User: The target is a bacterial MbtH-like domain-containing protein.

Target sequence: MSFDRDDTNFRVLVNHEEQYSLWPDYKSVPGGWRDTGVSGNRAHCLQHIESVWVDMRPRSLREFMQQQAANAPRQ

Starting antibody Fv, numbered sequentially along each chain: VH: QVQLVQSGAEVKKPGASVKVSCKAFGYISLNDMIHWVRQAPGQGLEWVGWILLHIGMTKYAQKFQGRVTMTRDTSISTAYMELSRLRSDDTAVYYCARWYYLDYGSFQMVWGQGTMVTVSS VL: DIQMTQSPSSVSASVGDRVTIACRASQDIYNYLNWYQQRPGKAPQLLIYAASNLASGVPSRFSGSGSGTDFTLTINSLQPEDFATYYCQQLRSYPYTFGGGTKLEIK

Predicted complex (target, then binder):
């Protein structure tokens, strides 16, 4: 199945790292991903992903970096 | 472990186009990102853009907007970068690199071997 | 675009020396900075991510520090394999610009 089809309804998926993808609505959601509740054609789903996924670093990396910034020794 | 293998060297005339391929081997996830970076002979690194291998979403450096197109074929885990209206200052080694996440906040990039593109009259 | 300025552009050093390479951003990039090593004829390799975190498999003689606009890569006790060119890259905003590089040569 092609993920490029305009006539396929997709779901926007998110993983625990706050990274996004899309998935055909007729297939079961793969392990490690959850349905965001946003669905539609490819263009709609990609527009949504572009609007919400503004920091593309994985969540665990972002949290690690915030922890290191909070522990930095100098002001 | 993912390996990236790029297509072979190319020699082009000014005004032509070139399409470089980057095949990913090993585990591929729904969110794999391929960056493209170039390096002119004796020069530094220049970021061209990225593509999400699975969903095909792209971002290009503004300098290349209108001349670069990044695509992929999910059935063979391959990313492509096409650069049109070539000029002599597009002569460079073109690298693809995969950004991927390791456990507990670590990550690394895996780089392809590079593709030399020479633009000469 | 955010400009990245590396200094020095080249440095001569001996095995066992300590070397420090600087990278300055034209705007605040927080800690969104990577360091790369490129050996002659090879692709770059990630050394440091998020300003100070060693990439997997990178020897502990490498370290990174800094935040905001001023960043430093330090190599303690240089080894023969460390003679290469080093680049910084900001990942705060598009385009993800690199510094001009610092060539580390054997004295």
């Amino acid at each position: 199945m092609s993920f490029d089809r305009d006539d396929t309804n997709f779901r926007v998926l998110v993983n625990h790292e706050e990274q996004y993808s899309l998935w055909p609505d007729y297939k079961s959601v793969p392990g490690g991903w959850r349905d965001t509740g946003v669905s539609g054609n490819r263009a709609h789903c990609l527009q949504h992903i572009e609007s919400v996924w503004v920091d593309m670093r994985p969540r665990s990396l972002r949290e690690f970096m915030q922890q290191q910034a909070a522990n930095a020794p100098r002001q | 472990q993912v390996q990236l293998v790029q297509s072979g060297a190319e020699v082009k005339k000014p005004g032509a186009s070139v399409k470089v391929s980057c095949k990913a081997f090993g585990y591929i996830s729904l969110n794999d990102m391929i960056h493209w970076v170039r390096q002119a002979p004796g020069q530094g690194l220049e970021w061209v853009g990225w593509i999400l291998l699975h969903i095909g979403m792209t971002k290009y450096a503004q300098k290349f907007q209108g001349r670069v197109t990044m695509t992929r074929d999910t059935s063979i885990s391959t990313a492509y970068m096409e650069l049109s209206r070539l000029r002599s200052d597009d002569t460079a080694v073109y690298y693809c690199a995969r950004w991927y996440y390791l456990d507990y906040g670590s990550f690394q990039m895996v780089w392809g071997q590079g593709t030399m593109v020479t633009v000469s009259s | 675009d955010i400009q990245m300025t590396q200094s020095p552009s080249s440095v001569s050093a001996s095995v066992g020396d300590r070397v420090t390479i600087a990278c300055r951003a034209s705007q605040d990039i927080y800690n969104y900075l990577n360091w790369y090593q490129q050996r002659p004829g090879k692709a770059p390799q990630l050394l440091i991510y998020a300003a100070s975190n060693l990439a997997s498999g990178v020897p502990s003689r490498f370290s990174g520090s800094g935040s905001g606009t001023d960043f430093t890569l330090t190599i303690n006790s240089l080894q023969p394999e460390d003679f290469a060119t080093y680049y910084c890259q900001q990942l705060r905003s598009y385009p993800y610009t690199f510094g001009g590089g610092t060539k580390l040569e054997i004295k």

All structures and binding outcomes here are computed predictions, not measurements.

How do heavy-chain Y100F and D103E affect the favourability of binding?

Advisor: Predicted binding is about the same, so the starting design remains the incumbent. These CDR-H3 mutations remove a hydroxyl and lengthen an acidic side chain. Neither position has a steady target contact before or after, which probably explains the tolerance.

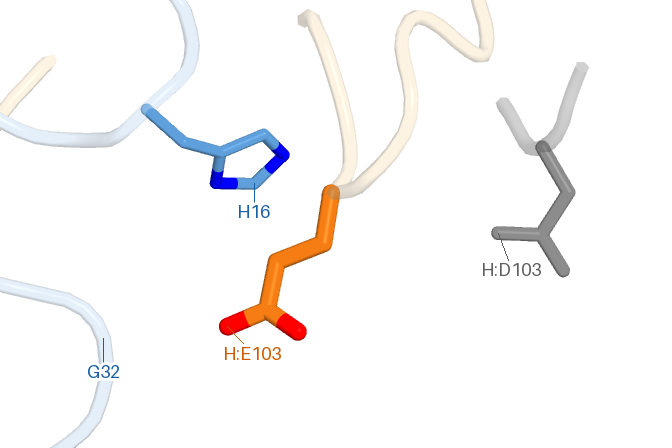
Heavy-chain D103E near target H16 and G32, with the old binder overlaid on the new pose (old side chain gray, new orange, target blue). In every panel, a dashed line is a polar contact in that particular model; only those that persist from model to model count as bonds in the text.

User: Judge heavy-chain F107M with light-chain R92K: does binding drop?

Advisor: No, it is predicted to hold steady, and the incumbent stays. In CDR-H3, F107 rests against target L61 and methionine does not, so that contact looks dispensable. In CDR-L3, neither R92 nor K92 engages the target consistently.

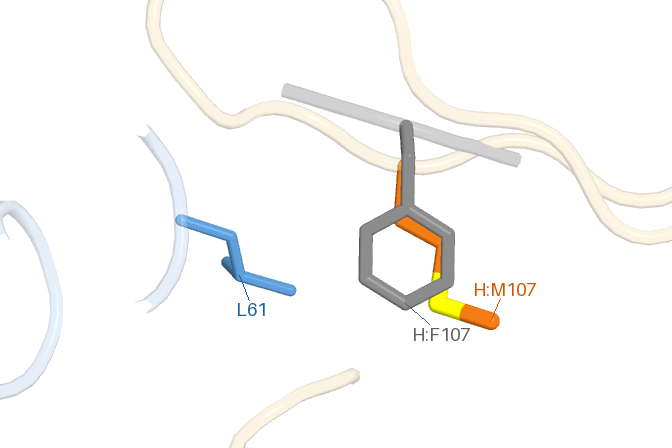
Heavy-chain F107M beside target L61.

User: Could heavy-chain Y101E and F107Y give a tighter hold?

Advisor: No, the modelled hold is looser, and both are dropped. In the incumbent's CDR-H3, Y101 lies against target E17 and P58, and F107 against target L61. The variant cannot be placed reliably. Glutamate may sacrifice ring packing and repel target E17, though the added hydroxyl at 107 could also matter.

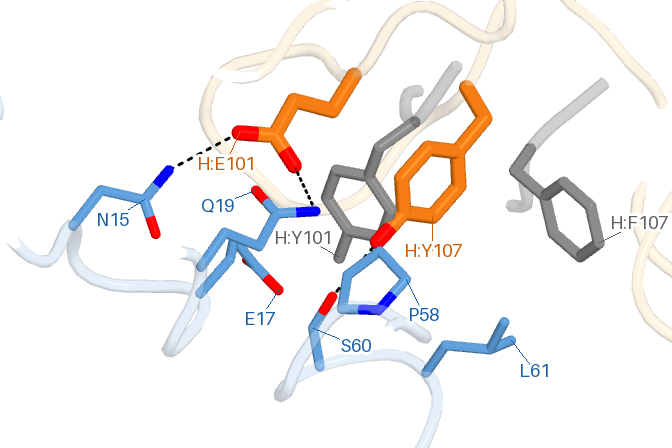
Heavy-chain Y101E and F107Y with target E17, P58 and L61.

User: Tell me whether heavy-chain I55L with light-chain N53R affects binding.

Advisor: It seems to: predicted binding improves, and this design becomes the incumbent. In CDR-H2, L55 keeps isoleucine's packing with target S21, L22 and L46 and its backbone hydrogen bond to target R42. It also reaches target I49, perhaps because leucine branches farther from the backbone. In CDR-L2, R53 still meets target F64 but loses asparagine's hydrogen bond to target Q68.

Elsewhere, heavy-chain M57 gains target L46, and a hydrogen bond to target R57 passes from light-chain Y32 to the light-chain L91 backbone. Neither mutation can be credited alone.

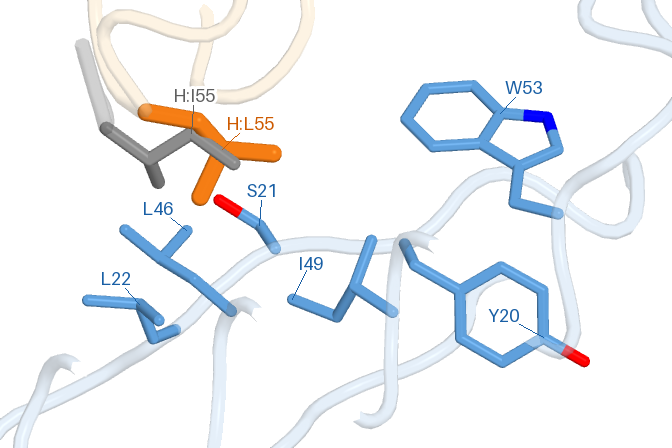
Heavy-chain I55L among target S21, L22, L46 and I49.

User: If we make heavy-chain L52W and light-chain Y32D, do we lose affinity?

Advisor: Yes, predicted affinity falls sharply, so the incumbent stands. L52 in CDR-H2 contacts target W53 and M56, while Y32 in CDR-L1 contacts target R57 and M65. No dependable pose emerges for the variant. Tryptophan may crowd the first patch, and aspartate may be too small and polar for the second.

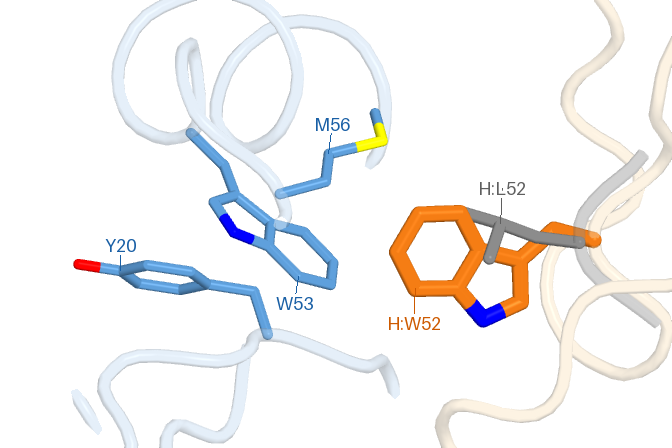
Heavy-chain L52W with target Y20, W53 and M56.

User: Is it correct that heavy-chain Y101R with light-chain S52A outperforms the incumbent?

Advisor: No, it is predicted to underperform badly and is set aside. Heavy-chain Y101 sits against target P58, whereas S52 in CDR-L2 only grazes target F64 and Q68. The new contacts are uncertain, but trading an aromatic ring for a positive charge near target R57 could be costly.

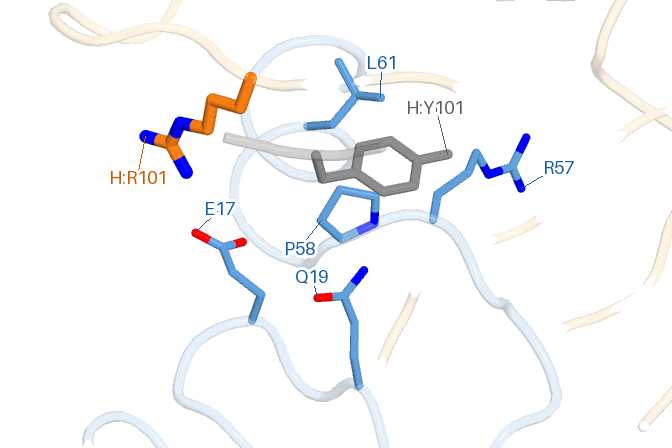
Heavy-chain Y101R, overlaid on the earlier pose, near target E17, R57 and P58.

User: How do heavy-chain L102D and light-chain R53N affect the favourability of binding?

Advisor: It goes down steeply in the prediction, so neither is kept. Light-chain R53 contacts target F64, L102 in CDR-H3 has no lasting contact, and the variant has no trustworthy placement. Contacts explain this poorly, since the starting design accommodates N53. Aspartate might disturb the CDR-H3 loop.

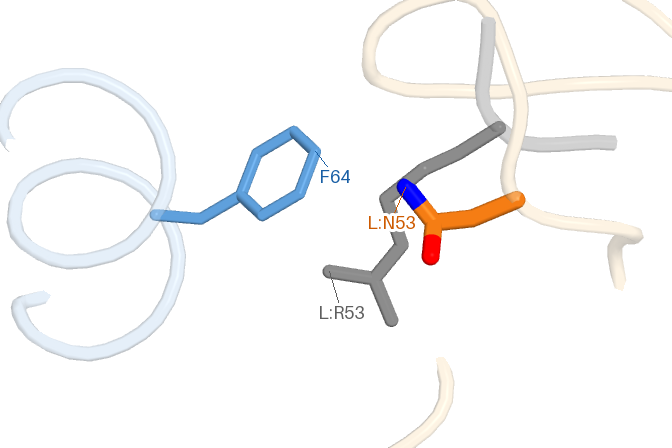
Light-chain R53N beside target F64.

User: Judge heavy-chain L30W with G105S: does binding drop?

Advisor: Yes, modelled binding drops, and the incumbent stays. L30 in CDR-H1 nestles against target S21, W23 and W33, with a backbone hydrogen bond to that serine. Tryptophan meets only target Q19 and W33. In CDR-H3, S105 loses glycine's backbone hydrogen bond to target S60.

The pose shifts as well. Heavy-chain Y104 picks up target S60 and L61, but heavy-chain N31 loses its hydrogen bond to target Q19 and packing with target W33, and heavy-chain H54 leaves target F3. Added bulk at either site could be responsible.

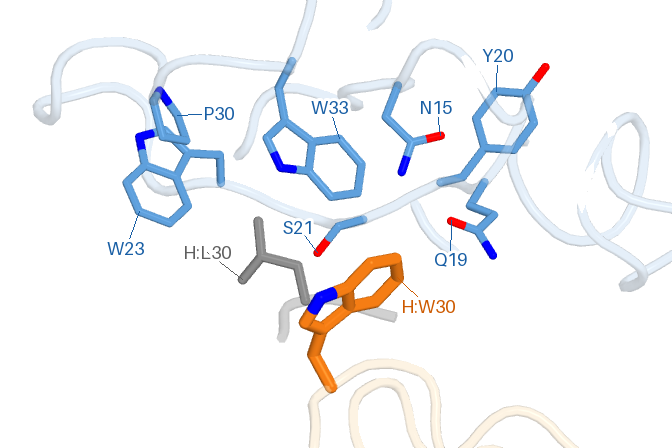
Heavy-chain L30W among target Q19, S21, W23 and W33.

User: Could light-chain S52R and L91K give a tighter hold?

Advisor: No, a much looser hold is expected, and both are discarded. S52 only brushes the target, while L91 in CDR-L3 makes a backbone hydrogen bond to target R57. The variant's pose is unresolved. Lysine may repel that arginine, but its effect cannot be separated from that of S52R.

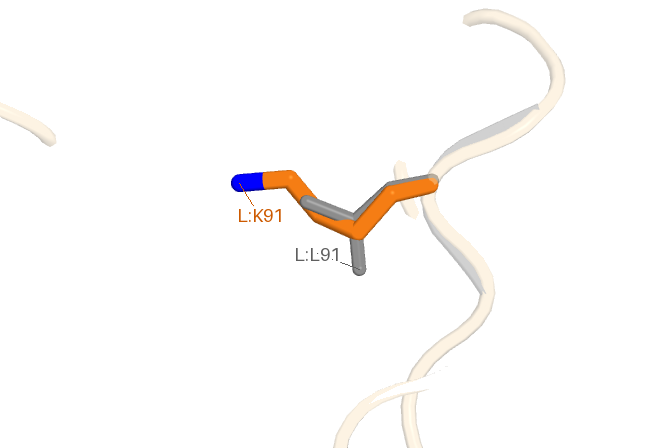
Light-chain L91K, with the variant overlaid on the earlier pose.

User: Tell me whether heavy-chain Y101W with light-chain N31G affects binding.

Advisor: It seems to: predicted binding improves greatly, making this the incumbent. Heavy-chain W101 keeps target P58 and adds target L61, suggesting that a broader ring suits this nonpolar patch. In CDR-L1, G31 only skims target M65, giving up asparagine's packing and hydrogen bond there.

Light-chain Y32 also gains target L61, and light-chain R92 gains a backbone hydrogen bond to target R57, bringing like charges close. Light-chain Y49, A50 and R53 lose target L61, M65 and F64, respectively. Either mutation could contribute to the gain.

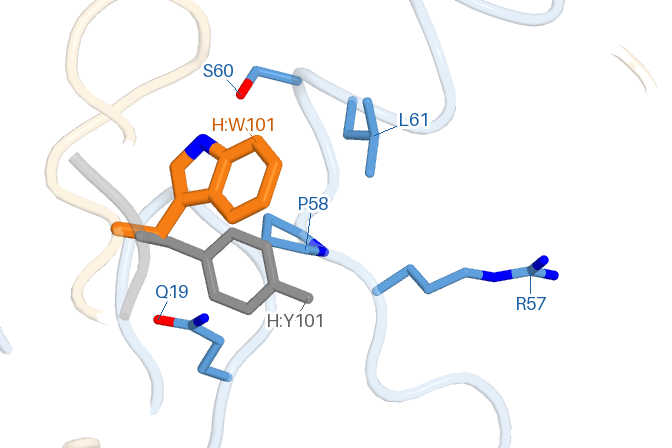
Heavy-chain Y101W with target R57, P58 and L61.

User: If we make heavy-chain L52I and light-chain R92Q, do we lose affinity?

Advisor: No, computed affinity is kept, though the incumbent is not displaced. Isoleucine meets target W53 as leucine does. Glutamine hydrogen-bonds to target R57 without the like charge, and light-chain R53 regains target F64, yet no clear benefit follows.

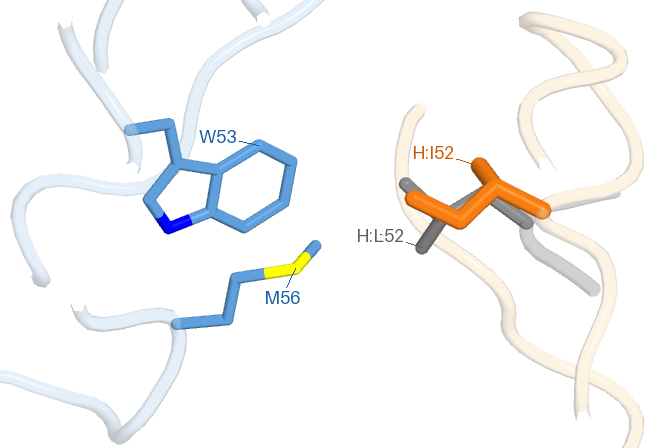
Heavy-chain L52I beside target W53 and M56.

User: Is it correct that heavy-chain L30N with Y104D outperforms the incumbent?

Advisor: No, it falls far short in predicted binding and is dropped. L30 sits against target S21, W23 and W33. Y104 in CDR-H3 leans on target S60 and F64, with a backbone hydrogen bond to the former. The variant has no reliable pose, but small polar side chains plausibly cover these largely aromatic surfaces poorly.

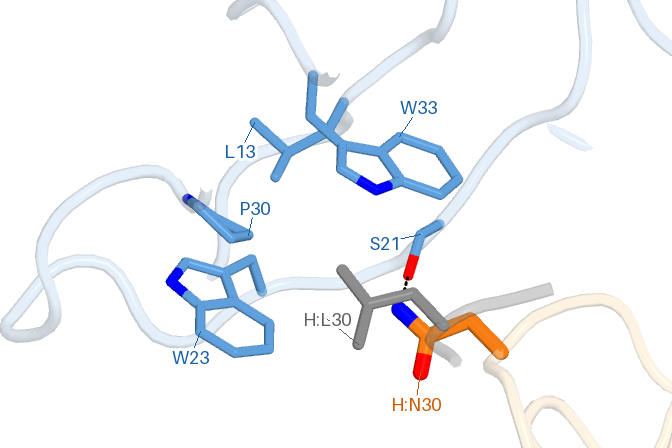
Heavy-chain L30N among target S21, W23 and W33.

User: How do heavy-chain H54R and light-chain A50I affect the favourability of binding?

Advisor: It is predicted to go down sharply, so the incumbent stands. H54 in CDR-H2 contacts target F3 and hydrogen-bonds to the target L22 backbone. Arginine loses both interactions, merely grazing target S21 and R42. In CDR-L2, I50 trades target F64 for target L61 and M65. Losing histidine's compact fit is a plausible cause, although isoleucine's bulk may contribute.

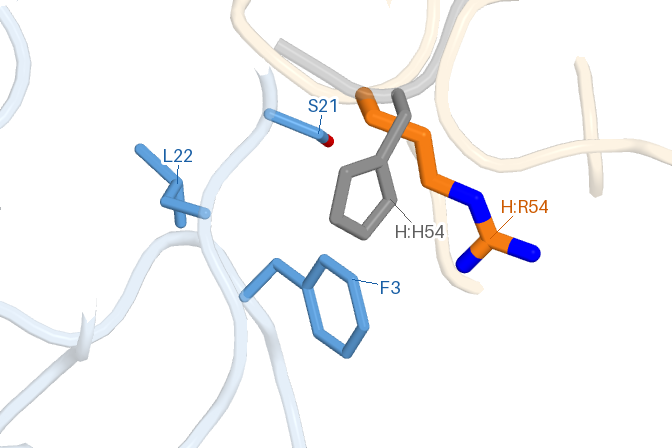
Heavy-chain H54R with target F3, S21 and L22.

User: Judge heavy-chain Y104E with light-chain R92E: does binding drop?

Advisor: No, modelled binding holds steady, and the incumbent stays. E104 exchanges tyrosine's contacts with target S60 and F64 for a backbone hydrogen bond to target E17. E92 forms a salt bridge with target R57, and light-chain R53 regains target F64. Gains and losses may cancel, or all may be small.

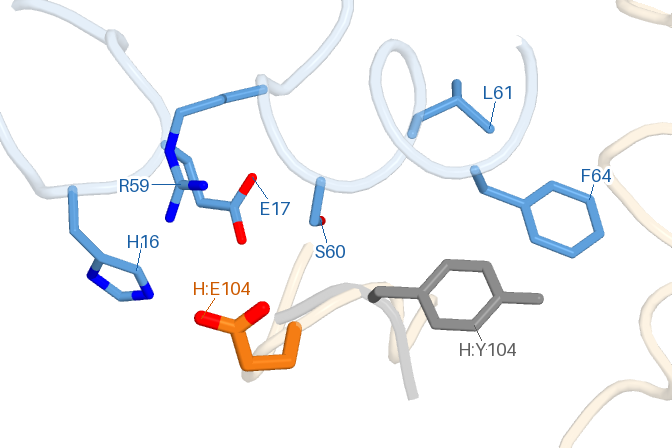
Heavy-chain Y104E near target E17, S60 and F64.

User: Could heavy-chain Y104H with light-chain R92N give a tighter hold?

Advisor: No, the predicted hold stays similar, and neither is adopted. H104 has no persistent contact, N92 hydrogen-bonds to target R57, and light-chain R53 again reaches target F64. Tyrosine's packing at 104 appears nonessential in this combination.

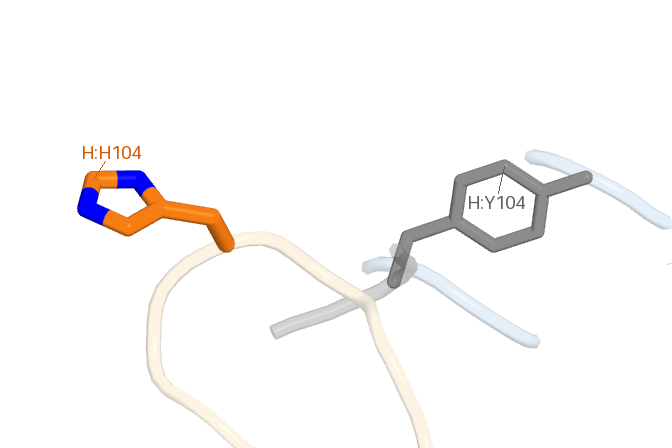
Heavy-chain Y104H, with the old binder overlaid on the new pose.

User: Which design is best overall, and what does this target want?

Advisor: The best carries heavy-chain I55L and Y101W with light-chain N31G and N53R. It is predicted to bind far better than the start, with moderate confidence in its interface.

Final sequence: VH: QVQLVQSGAEVKKPGASVKVSCKAFGYISLNDMIHWVRQAPGQGLEWVGWILLHLGMTKYAQKFQGRVTMTRDTSISTAYMELSRLRSDDTAVYYCARWYWLDYGSFQMVWGQGTMVTVSS VL: DIQMTQSPSSVSASVGDRVTIACRASQDIYGYLNWYQQRPGKAPQLLIYAASRLASGVPSRFSGSGSGTDFTLTINSLQPEDFATYYCQQLRSYPYTFGGGTKLEIK

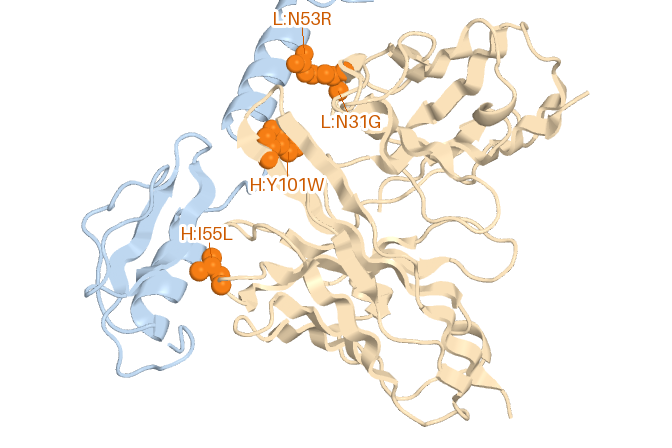
The whole final complex, with the target pale blue, the binder pale orange and the mutated side chains as orange spheres.

Because the mutations come in pairs, preferences at single positions are inferences. On the heavy chain, the predictions favor leucine at 30 against target W23 and W33, leucine or isoleucine at 52 against target W53, histidine at 54 by target F3 and L22, leucine at 55 against target L46 and I49, and tryptophan at 101 over target P58 and L61.

On the light chain, they favor tyrosine at 32 against target R57, L61 and M65, and small residues at 31 and 50. Light-chain 92 accepts varied polar side chains, charged or neutral.

They argue against tryptophan at heavy-chain 30 or 52, asparagine at heavy-chain 30, arginine at heavy-chain 54, either charge at heavy-chain 101, aspartate at heavy-chain 102 or light-chain 32, and lysine at light-chain 91.